Designing a nanobody against a SnoaL-like protein from Micromonospora

How can a binder cover greasy side chains while satisfying the charged and polar groups among them? This site on a Micromonospora SnoaL-like protein poses that problem, mixing leucine, methionine and aromatic rings with glutamate, arginine and glutamine. All structures and outcomes here are computed, and none is confirmed by experiment.

Target: MKSAEASVRESIERFLRGYARAVEAGDSGTIAASYAESYIEGDPSTSAVVTNDAEYRAALDARHTAMTEQFGLTGARVVVDDVLDLAPGHVLVHTRWTLDFAPSAGRAGSAQFAQTYVVRVGGDRPQILLYLSHEREDEALRKLGLVG

Starting nanobody: DVQLVESGGGLVQAGGSLRLSCAASGFTLNDPYMYWGRQAPGKGREWVSGIIVSLDNPAYASSVKGRFTISRDNAKNTLYLQMNNLKPEDTALYYCAKFSGLGPLLRPAFDYVYWGQGTQVTVSS

Modelled complex:
């Protein structure tokens, strides 16, 4: 696959910086708006179709509250490694995320994960159609002692 | 099939107490994280209290700290919420919920959350 045009790469980097800020802040409106009406998610163990509706928005709020109040999430950042042409109007985006934790019980620390996205471009705004974690993110939390 | 059935709601005067129960079925007791949420009329869902079961580590929303206590009886597969010194603003439909594991942290993991139908708590002034 070839690298995307510079203007497309720049648009994706801007989009993902905004997305990372929303993840850190728990801005469920911005998070939900970053995804198509239905999208595919997966990790090494599972894959599923997700419907981006009101219950999805509520789940995002509940998860963020648990992440901050229960696990001590204090930061979320993303680095874009590659933006590759996949098909007309679609790019493959390889990223690395860093999440910072400072829980009241357990070790403070950071977890890193590689994530891959398929993003539709060329419309009013980029939309994530597919989200794949390269790792089991929950295993990183166990290594930090944040879960059993 | 995962099922969560809440009970113990009702009408109570301000300053009173209620104990909510969440009977769980269709899964084994080792879920690392369960919580109570609530939804007042015309408002979105609000997280109230959660517990990391494996660490016996409860946490609470600031609006309920010191008044509510979350607990779990693994033998009965039941989650509890003891609510004391209830206030009119605590009026809501209360749900218990579980994450199916923690799932990926960065993706919106909607399919990893199961909710019950809820039990109504009404606090009169």
């Amino acid at each position: 696959m070839k690298s995307a045009e510079a203007s497309v790469r720049e648009s994706i980097e801007r989009f993902l910086r905004g997305y990372a800020r929303a993840v850190e802040a728990g801005d469920s409106g911005t998070i939900a708006a970053s995804y198509a009406e239905s999208y595919i998610e997966g990790d090494p163990s599972t894959s599923a179709v997700v419907t981006n509706d009101a219950e999805y928005r509520a789940a995002l709020d509940a998860r963020h509250t648990a992440m901050t109040e229960q696990f001590g999430l204090t930061g979320a950042r993303v680095v874009v490694d590659d933006v590759l042409d996949l098909a007309p109007g679609h790019v493959l985006v390889h990223t690395r995320w860093t999440l910072d934790f400072a829980p009241s019980a357990g070790r403070a620390g950071s977890a890193q994960f590689a994530q891959t996205y398929v993003v539709r471009v060329g419309g009013d705004r980029p939309q994530i159609l597919l989200y794949l974690s390269h790792e089991r993110e929950d295993e990183a939390l166990r290594k930090l002692g944040l879960v059993g | 099939d995962v099922q969560l059935v809440e009970s113990g709601g009702g009408l109570v005067q301000a300053g009173g107490s209620l104990r909510l129960s969440c009977a769980a079925s269709g899964f084994t007791l080792n879920d690392p994280y369960m919580y109570w949420g609530r939804q007042a009329p015309g408002k979105g869902r609000e997280w109230v209290s959660g517990i990391i079961v494996s660490l016996d580590n409860p946490a609470y929303a600031s609006s309920v700290k010191g008044r509510f206590t979350i607990s779990r009886d693994n033998a009965k597969n039941t989650l509890y919420l003891q609510m004391n010194n209830l206030k009119p603003e605590d009026t809501a439909l209360y749900y218990c919920a579980k994450f199916s594991g923690l799932g990926p942290l960065l993706r919106p993991a909607f399919d990893y959350v199961y909710w019950g139908q809820g039990t109504q708590v009404t606090v009169s002034s």

Numbering runs sequentially along each chain, without an antibody scheme. Initially, the binder's CDR1 and CDR2 loops lie around target Gln70 and Phe71, while CDR3 reaches from helical Arg63 to the target's strands.

1. Should I prioritize P58T with G103A? Result: Yes, predicted binding rises. In CDR3, Gly103's backbone hydrogen bond to target Arg63 gives way to Ala103 grazing target Met67. CDR2 position 58 only brushes target Gln70, before and after. Binder Phe110 gains packing and a backbone hydrogen bond with target Glu41, perhaps outweighing a lost framework salt bridge. Neither swap earns separate credit, and both enter the running best.

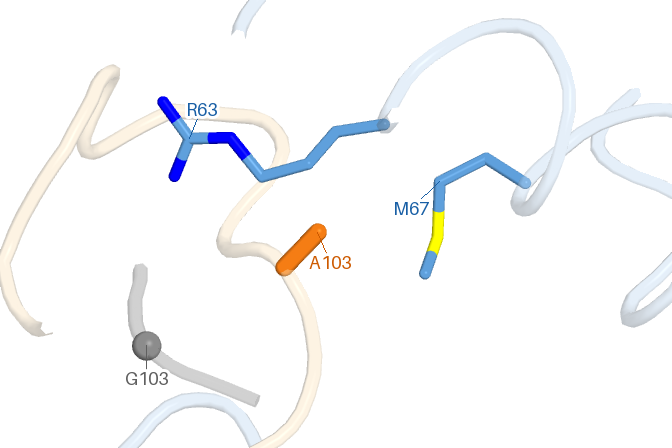
G103A is shown with target Arg63 and Met67, the old side chain gray, the new orange and the target's residues blue. In every panel, a dashed line is a polar contact in that particular model; the text goes by what most predictions agree on, which may be fewer bonds.

2. How do I52D and L105Y affect recognition of the target? Result: Predicted recognition suffers greatly, and both are dropped. Ile52 in CDR2 had packed against target Gln70, Phe71 and Val147, and Leu105 in CDR3 against target Met67, Leu99 and Phe101. The candidate cannot be placed reliably, so burial of a charge and crowding by tyrosine are only possible explanations.

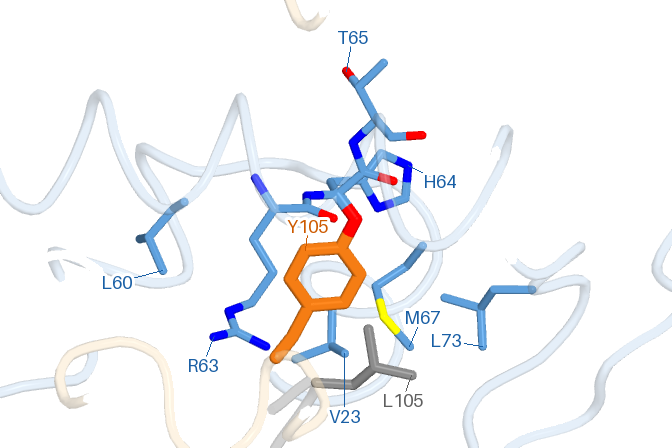
L105Y is shown with target Val23, Leu60, Arg63, Met67 and Leu73.

3. Would a candidate with Y35D and F99Y bind better or worse than the running best? Result: Far worse, by prediction. Tyr35 in CDR1 had rested on target Ala62, and Phe99 in CDR3 on target Arg63. Added polarity may suit this helix face poorly, but no trustworthy pose emerges to show it.

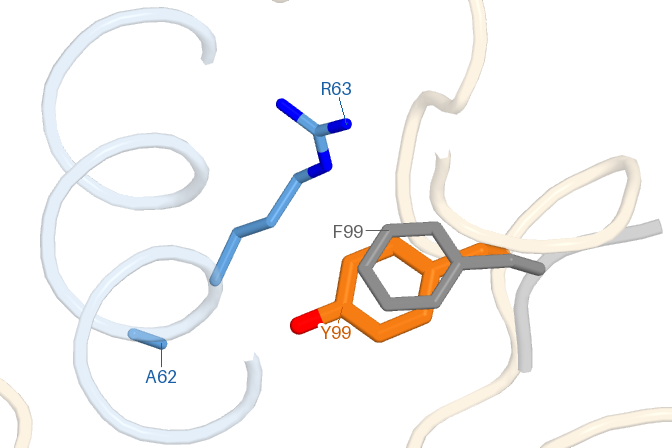
F99Y is shown with target Ala62 and Arg63.

4. Is L55V with P108G worth prioritizing? Result: Yes, predicted binding rises sharply. The smaller Val55 in CDR2 still touches target Val147. In CDR3, Pro108's packing on target Tyr56 is replaced by a backbone hydrogen bond from Gly108 to target Glu41. Glycine offers an amide hydrogen and flexibility that proline lacks, which may help the loop meet the strand. Both swaps carry forward.

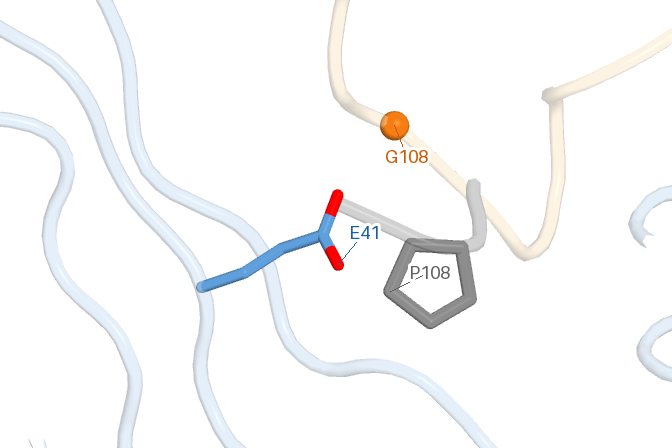
P108G is shown with target Glu41.

5. What do V55I and L105I do to recognition? Result: Modelled recognition suffers badly. Ile55 adds contact with target Leu146, but position 105 gives up packing on target Glu137 and merely grazes Arg63 and Leu99. Binder Asn57 also loses a hydrogen bond to target Gln70. Isoleucine branches closer to the backbone than leucine and may fit CDR3 awkwardly, though either swap could be responsible.

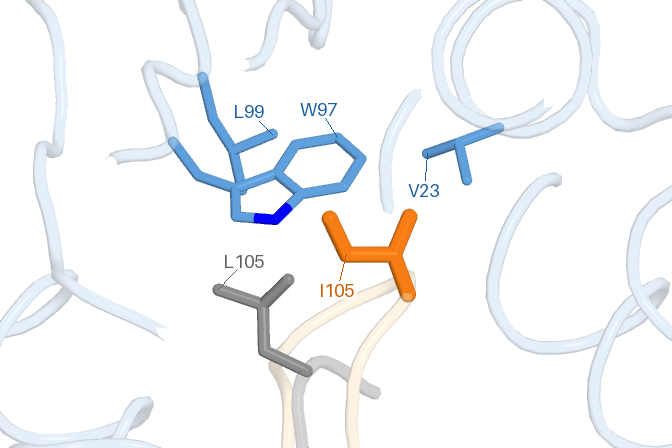
L105I is shown with target Val23, Trp97 and Leu99.

6. Would N57D, P104E and R107Y together bind better or worse? Result: Predicted binding is much worse. Binder Pro104 had nestled against target Arg63, Ala66, Met67 and Phe71. In the shifted pose, Glu104 approaches target Glu41, suggesting charge repulsion. Asp57 keeps only a backbone hydrogen bond to target Gln70, while position 107 leaves target Asp43 for Phe113, Ser133 and Glu137.

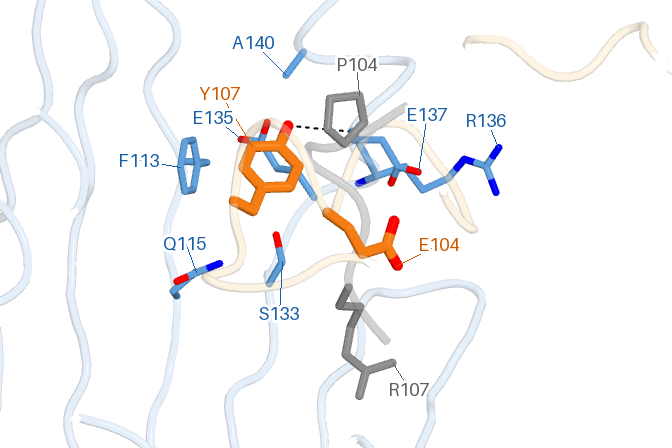
R107Y and P104E are shown with target Phe113, Gln115, Ser133 and Glu137.

7. Should I prioritize N57D, R107Y and A109P? Result: Yes, computed binding improves, and all three join the running best. Where Arg107 touched target Asp43, Tyr107 packs against target Leu99, Phe113 and Glu137, with backbone hydrogen bonds to Gln115 and Glu137. Position 109 moves from target Val50 and Tyr56 to Glu41, Asp43 and Thr46, and Asp57 hydrogen-bonds to target Gln70. The previous candidate shares two swaps, so the reversal reflects keeping Pro104, adding Pro109, or both.

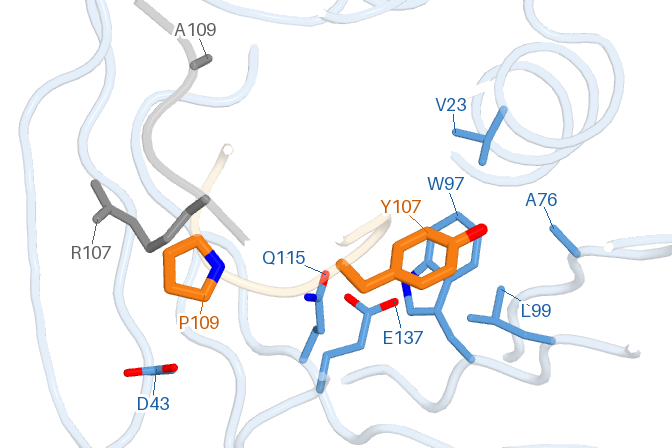
R107Y and A109P are shown with target Asp43, Leu99, Gln115 and Glu137.

8. How does recognition respond to G101S and D111G? Result: It suffers greatly in the prediction. In CDR3, Gly101 had no steady contact and Asp111 only skimmed target Ala59, a touch Gly111 loses. Ser101 gains a backbone hydrogen bond to target Arg63, but the binder shifts and its Pro104 leaves target Arg63 and Phe71. These positions may matter through loop shape.

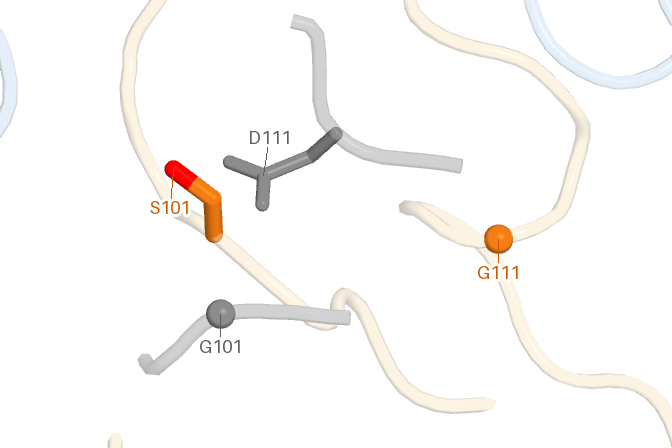
D111G and G101S are shown, with no target residue near enough to draw.

9. Would G101S, F110G and Y112R beat the running best or trail it? Result: They trail far behind in predicted binding. Gly110 lacks the ring that covered target Val50, Tyr56, Ala59 and Leu60, while Ser101 and Arg112, also in CDR3, make only glancing contacts. The pose moves and binder Pro104 again loses target Phe71. The recurring G101S is a suspect, though not isolated.

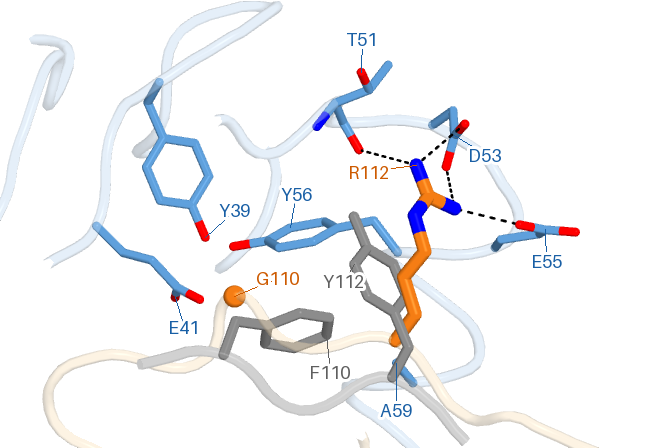
F110G and Y112R are shown with target Tyr39, Glu41, Tyr56 and Ala59.

10. Does L102E with G108N deserve priority? Result: No, expected binding falls steeply. In CDR3, Glu102 abandons leucine's hydrophobic contact with target Val147. Asn108 loses glycine's backbone hydrogen bonds to target Tyr131 and Glu137, possibly because a side chain hinders the loop's close approach.

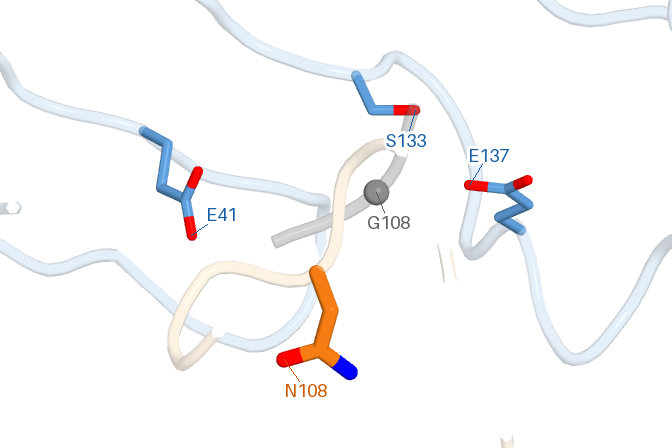
G108N is shown with target Glu41, Ser133 and Glu137.

11. What is the effect of Y107F and F110G on recognition? Result: Predicted recognition is essentially unchanged, so the running best stays. Phe107 retains packing on target Phe113 and a backbone hydrogen bond to Glu137, suggesting that the hydroxyl is dispensable. Gly110 sheds the ring's broad packing and just brushes target Glu41. The contacts do not explain why this costs so little.

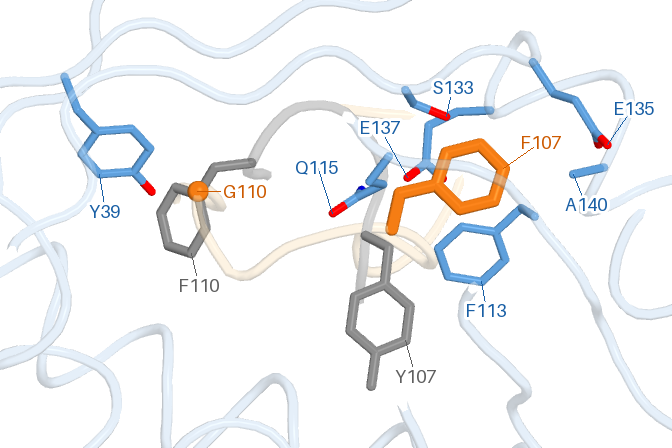
Y107F and F110G are shown with target Tyr39, Phe113, Gln115 and Glu137.

12. Would P104E, L106I and D111G strengthen or weaken binding? Result: Modelled binding is far weaker. Glu104 again trades proline's packing for a place near the like-charged target Glu41. As the pose shifts, CDR3 position 106 keeps target Leu99 but loses Arg63, Met67, Leu73 and its backbone hydrogen bond to Glu137. Gly111 hardly touches the target. Repulsion and lost packing may both contribute.

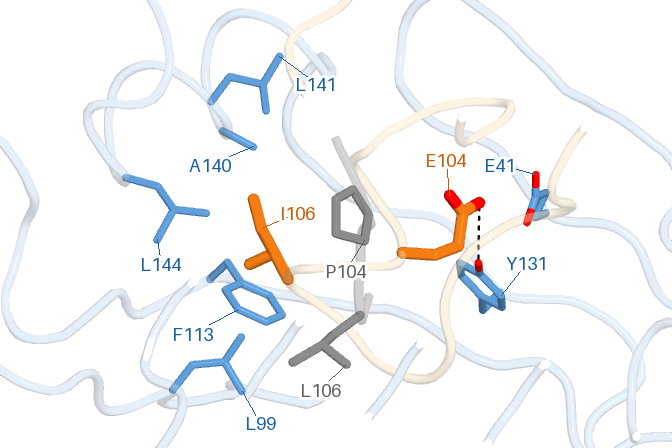
L106I and P104E are shown with target Glu41, Leu99, Phe113 and Leu144.

13. Should I prioritize F99W, L106I and D111G? Result: No, predicted binding drops sharply. The larger Trp99 reaches target Met67 and Phe71, but the binder repositions and its Tyr107 loses backbone hydrogen bonds to target Gln115 and Glu137. Ile106 again misses leucine's helix contacts, and Gly111 only grazes target Glu41. Extra ring surface apparently cannot compensate for a displaced loop.

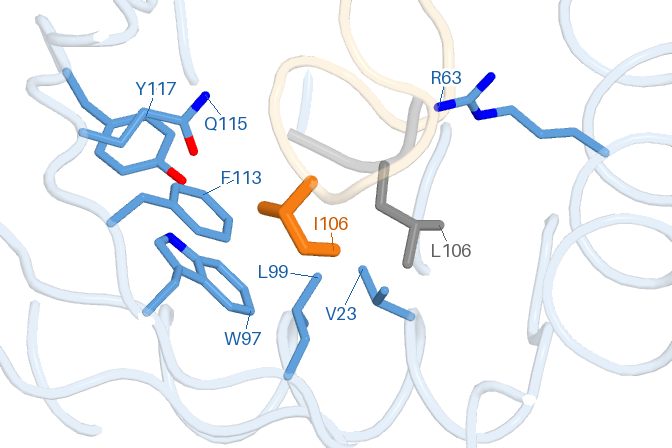
L106I is shown with target Arg63, Trp97, Leu99 and Phe113.

14. How do V55G and L106I change recognition? Result: Computed recognition suffers severely, with no dependable pose. Gly55 removes the side chain that met target Val147, and Ile106 reshapes a well-packed leucine. Every candidate containing L106I has fared badly, which implicates it, although it never appears alone.

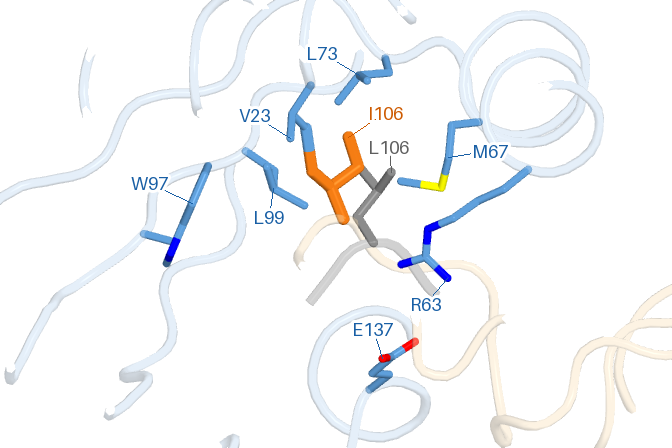
L106I is shown with target Arg63, Met67, Leu73 and Leu99.

15. Would Y35N, I52V and Y112R bind better or worse? Result: Much worse, as modelled. Asn35 loses tyrosine's light touch on target Ala62. Val52 keeps target Phe71 and adds Gln70 and Val147, while Arg112 replaces faint contacts with a hydrogen bond to target Thr46. The pose shifts, however, breaking hydrogen bonds from binder Asp57 to target Gln70 and binder Leu105 to target Arg63. Those losses may outweigh the gains.

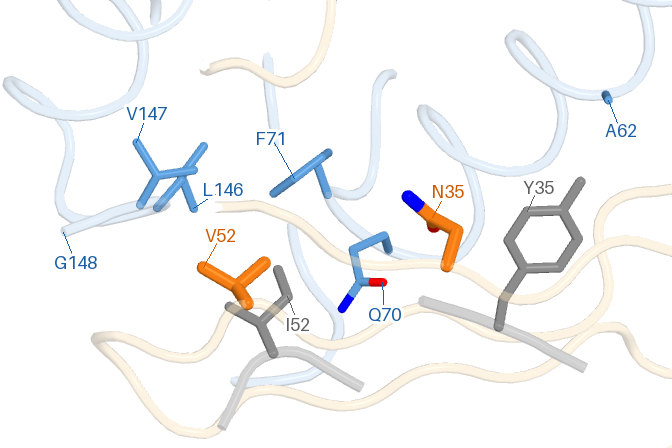
I52V and Y35N are shown with target Ala62, Gln70, Phe71 and Val147.

The overall best is candidate 7, which carries L55V, N57D, P58T, G103A, R107Y, P108G and A109P and is predicted to bind far better than the start.

Final nanobody: DVQLVESGGGLVQAGGSLRLSCAASGFTLNDPYMYWGRQAPGKGREWVSGIIVSVDDTAYASSVKGRFTISRDNAKNTLYLQMNNLKPEDTALYYCAKFSGLAPLLYGPFDYVYWGQGTQVTVSS

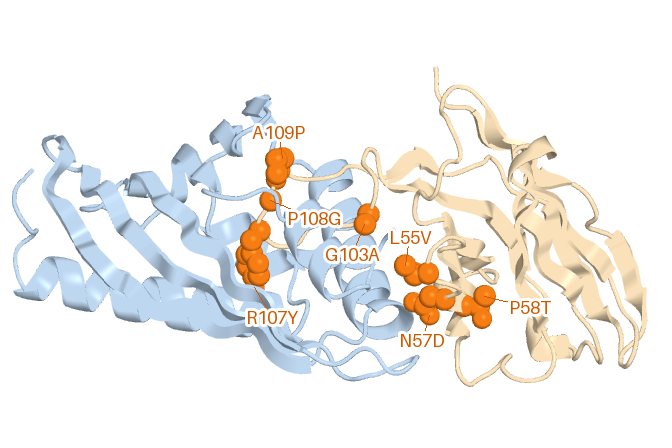
The final complex is shown with the target pale blue, the binder pale orange and the changed side chains as orange spheres.

What does this target want? The predictions favor an interface carried by CDR3: Pro104 against target Arg63 and Phe71, Leu106 among target Met67, Leu73 and Leu99, and an aromatic ring at 107 beside target Phe113. They also favor Gly108 for close backbone hydrogen bonding, followed by Pro109, while the ring at 110 appears negotiable. Binder Tyr33, Ile52, Val55 and Phe99 supply supporting hydrophobic packing, and Asp57 gives target Gln70 a polar partner.

Because swaps come in groups, individual warnings are inferences. The predictions discourage acidic residues at binder positions 35, 52, 102 and especially 104, isoleucine at 105 or 106, and changes to Gly101, Gly108 or Asp111 that may reshape the loop.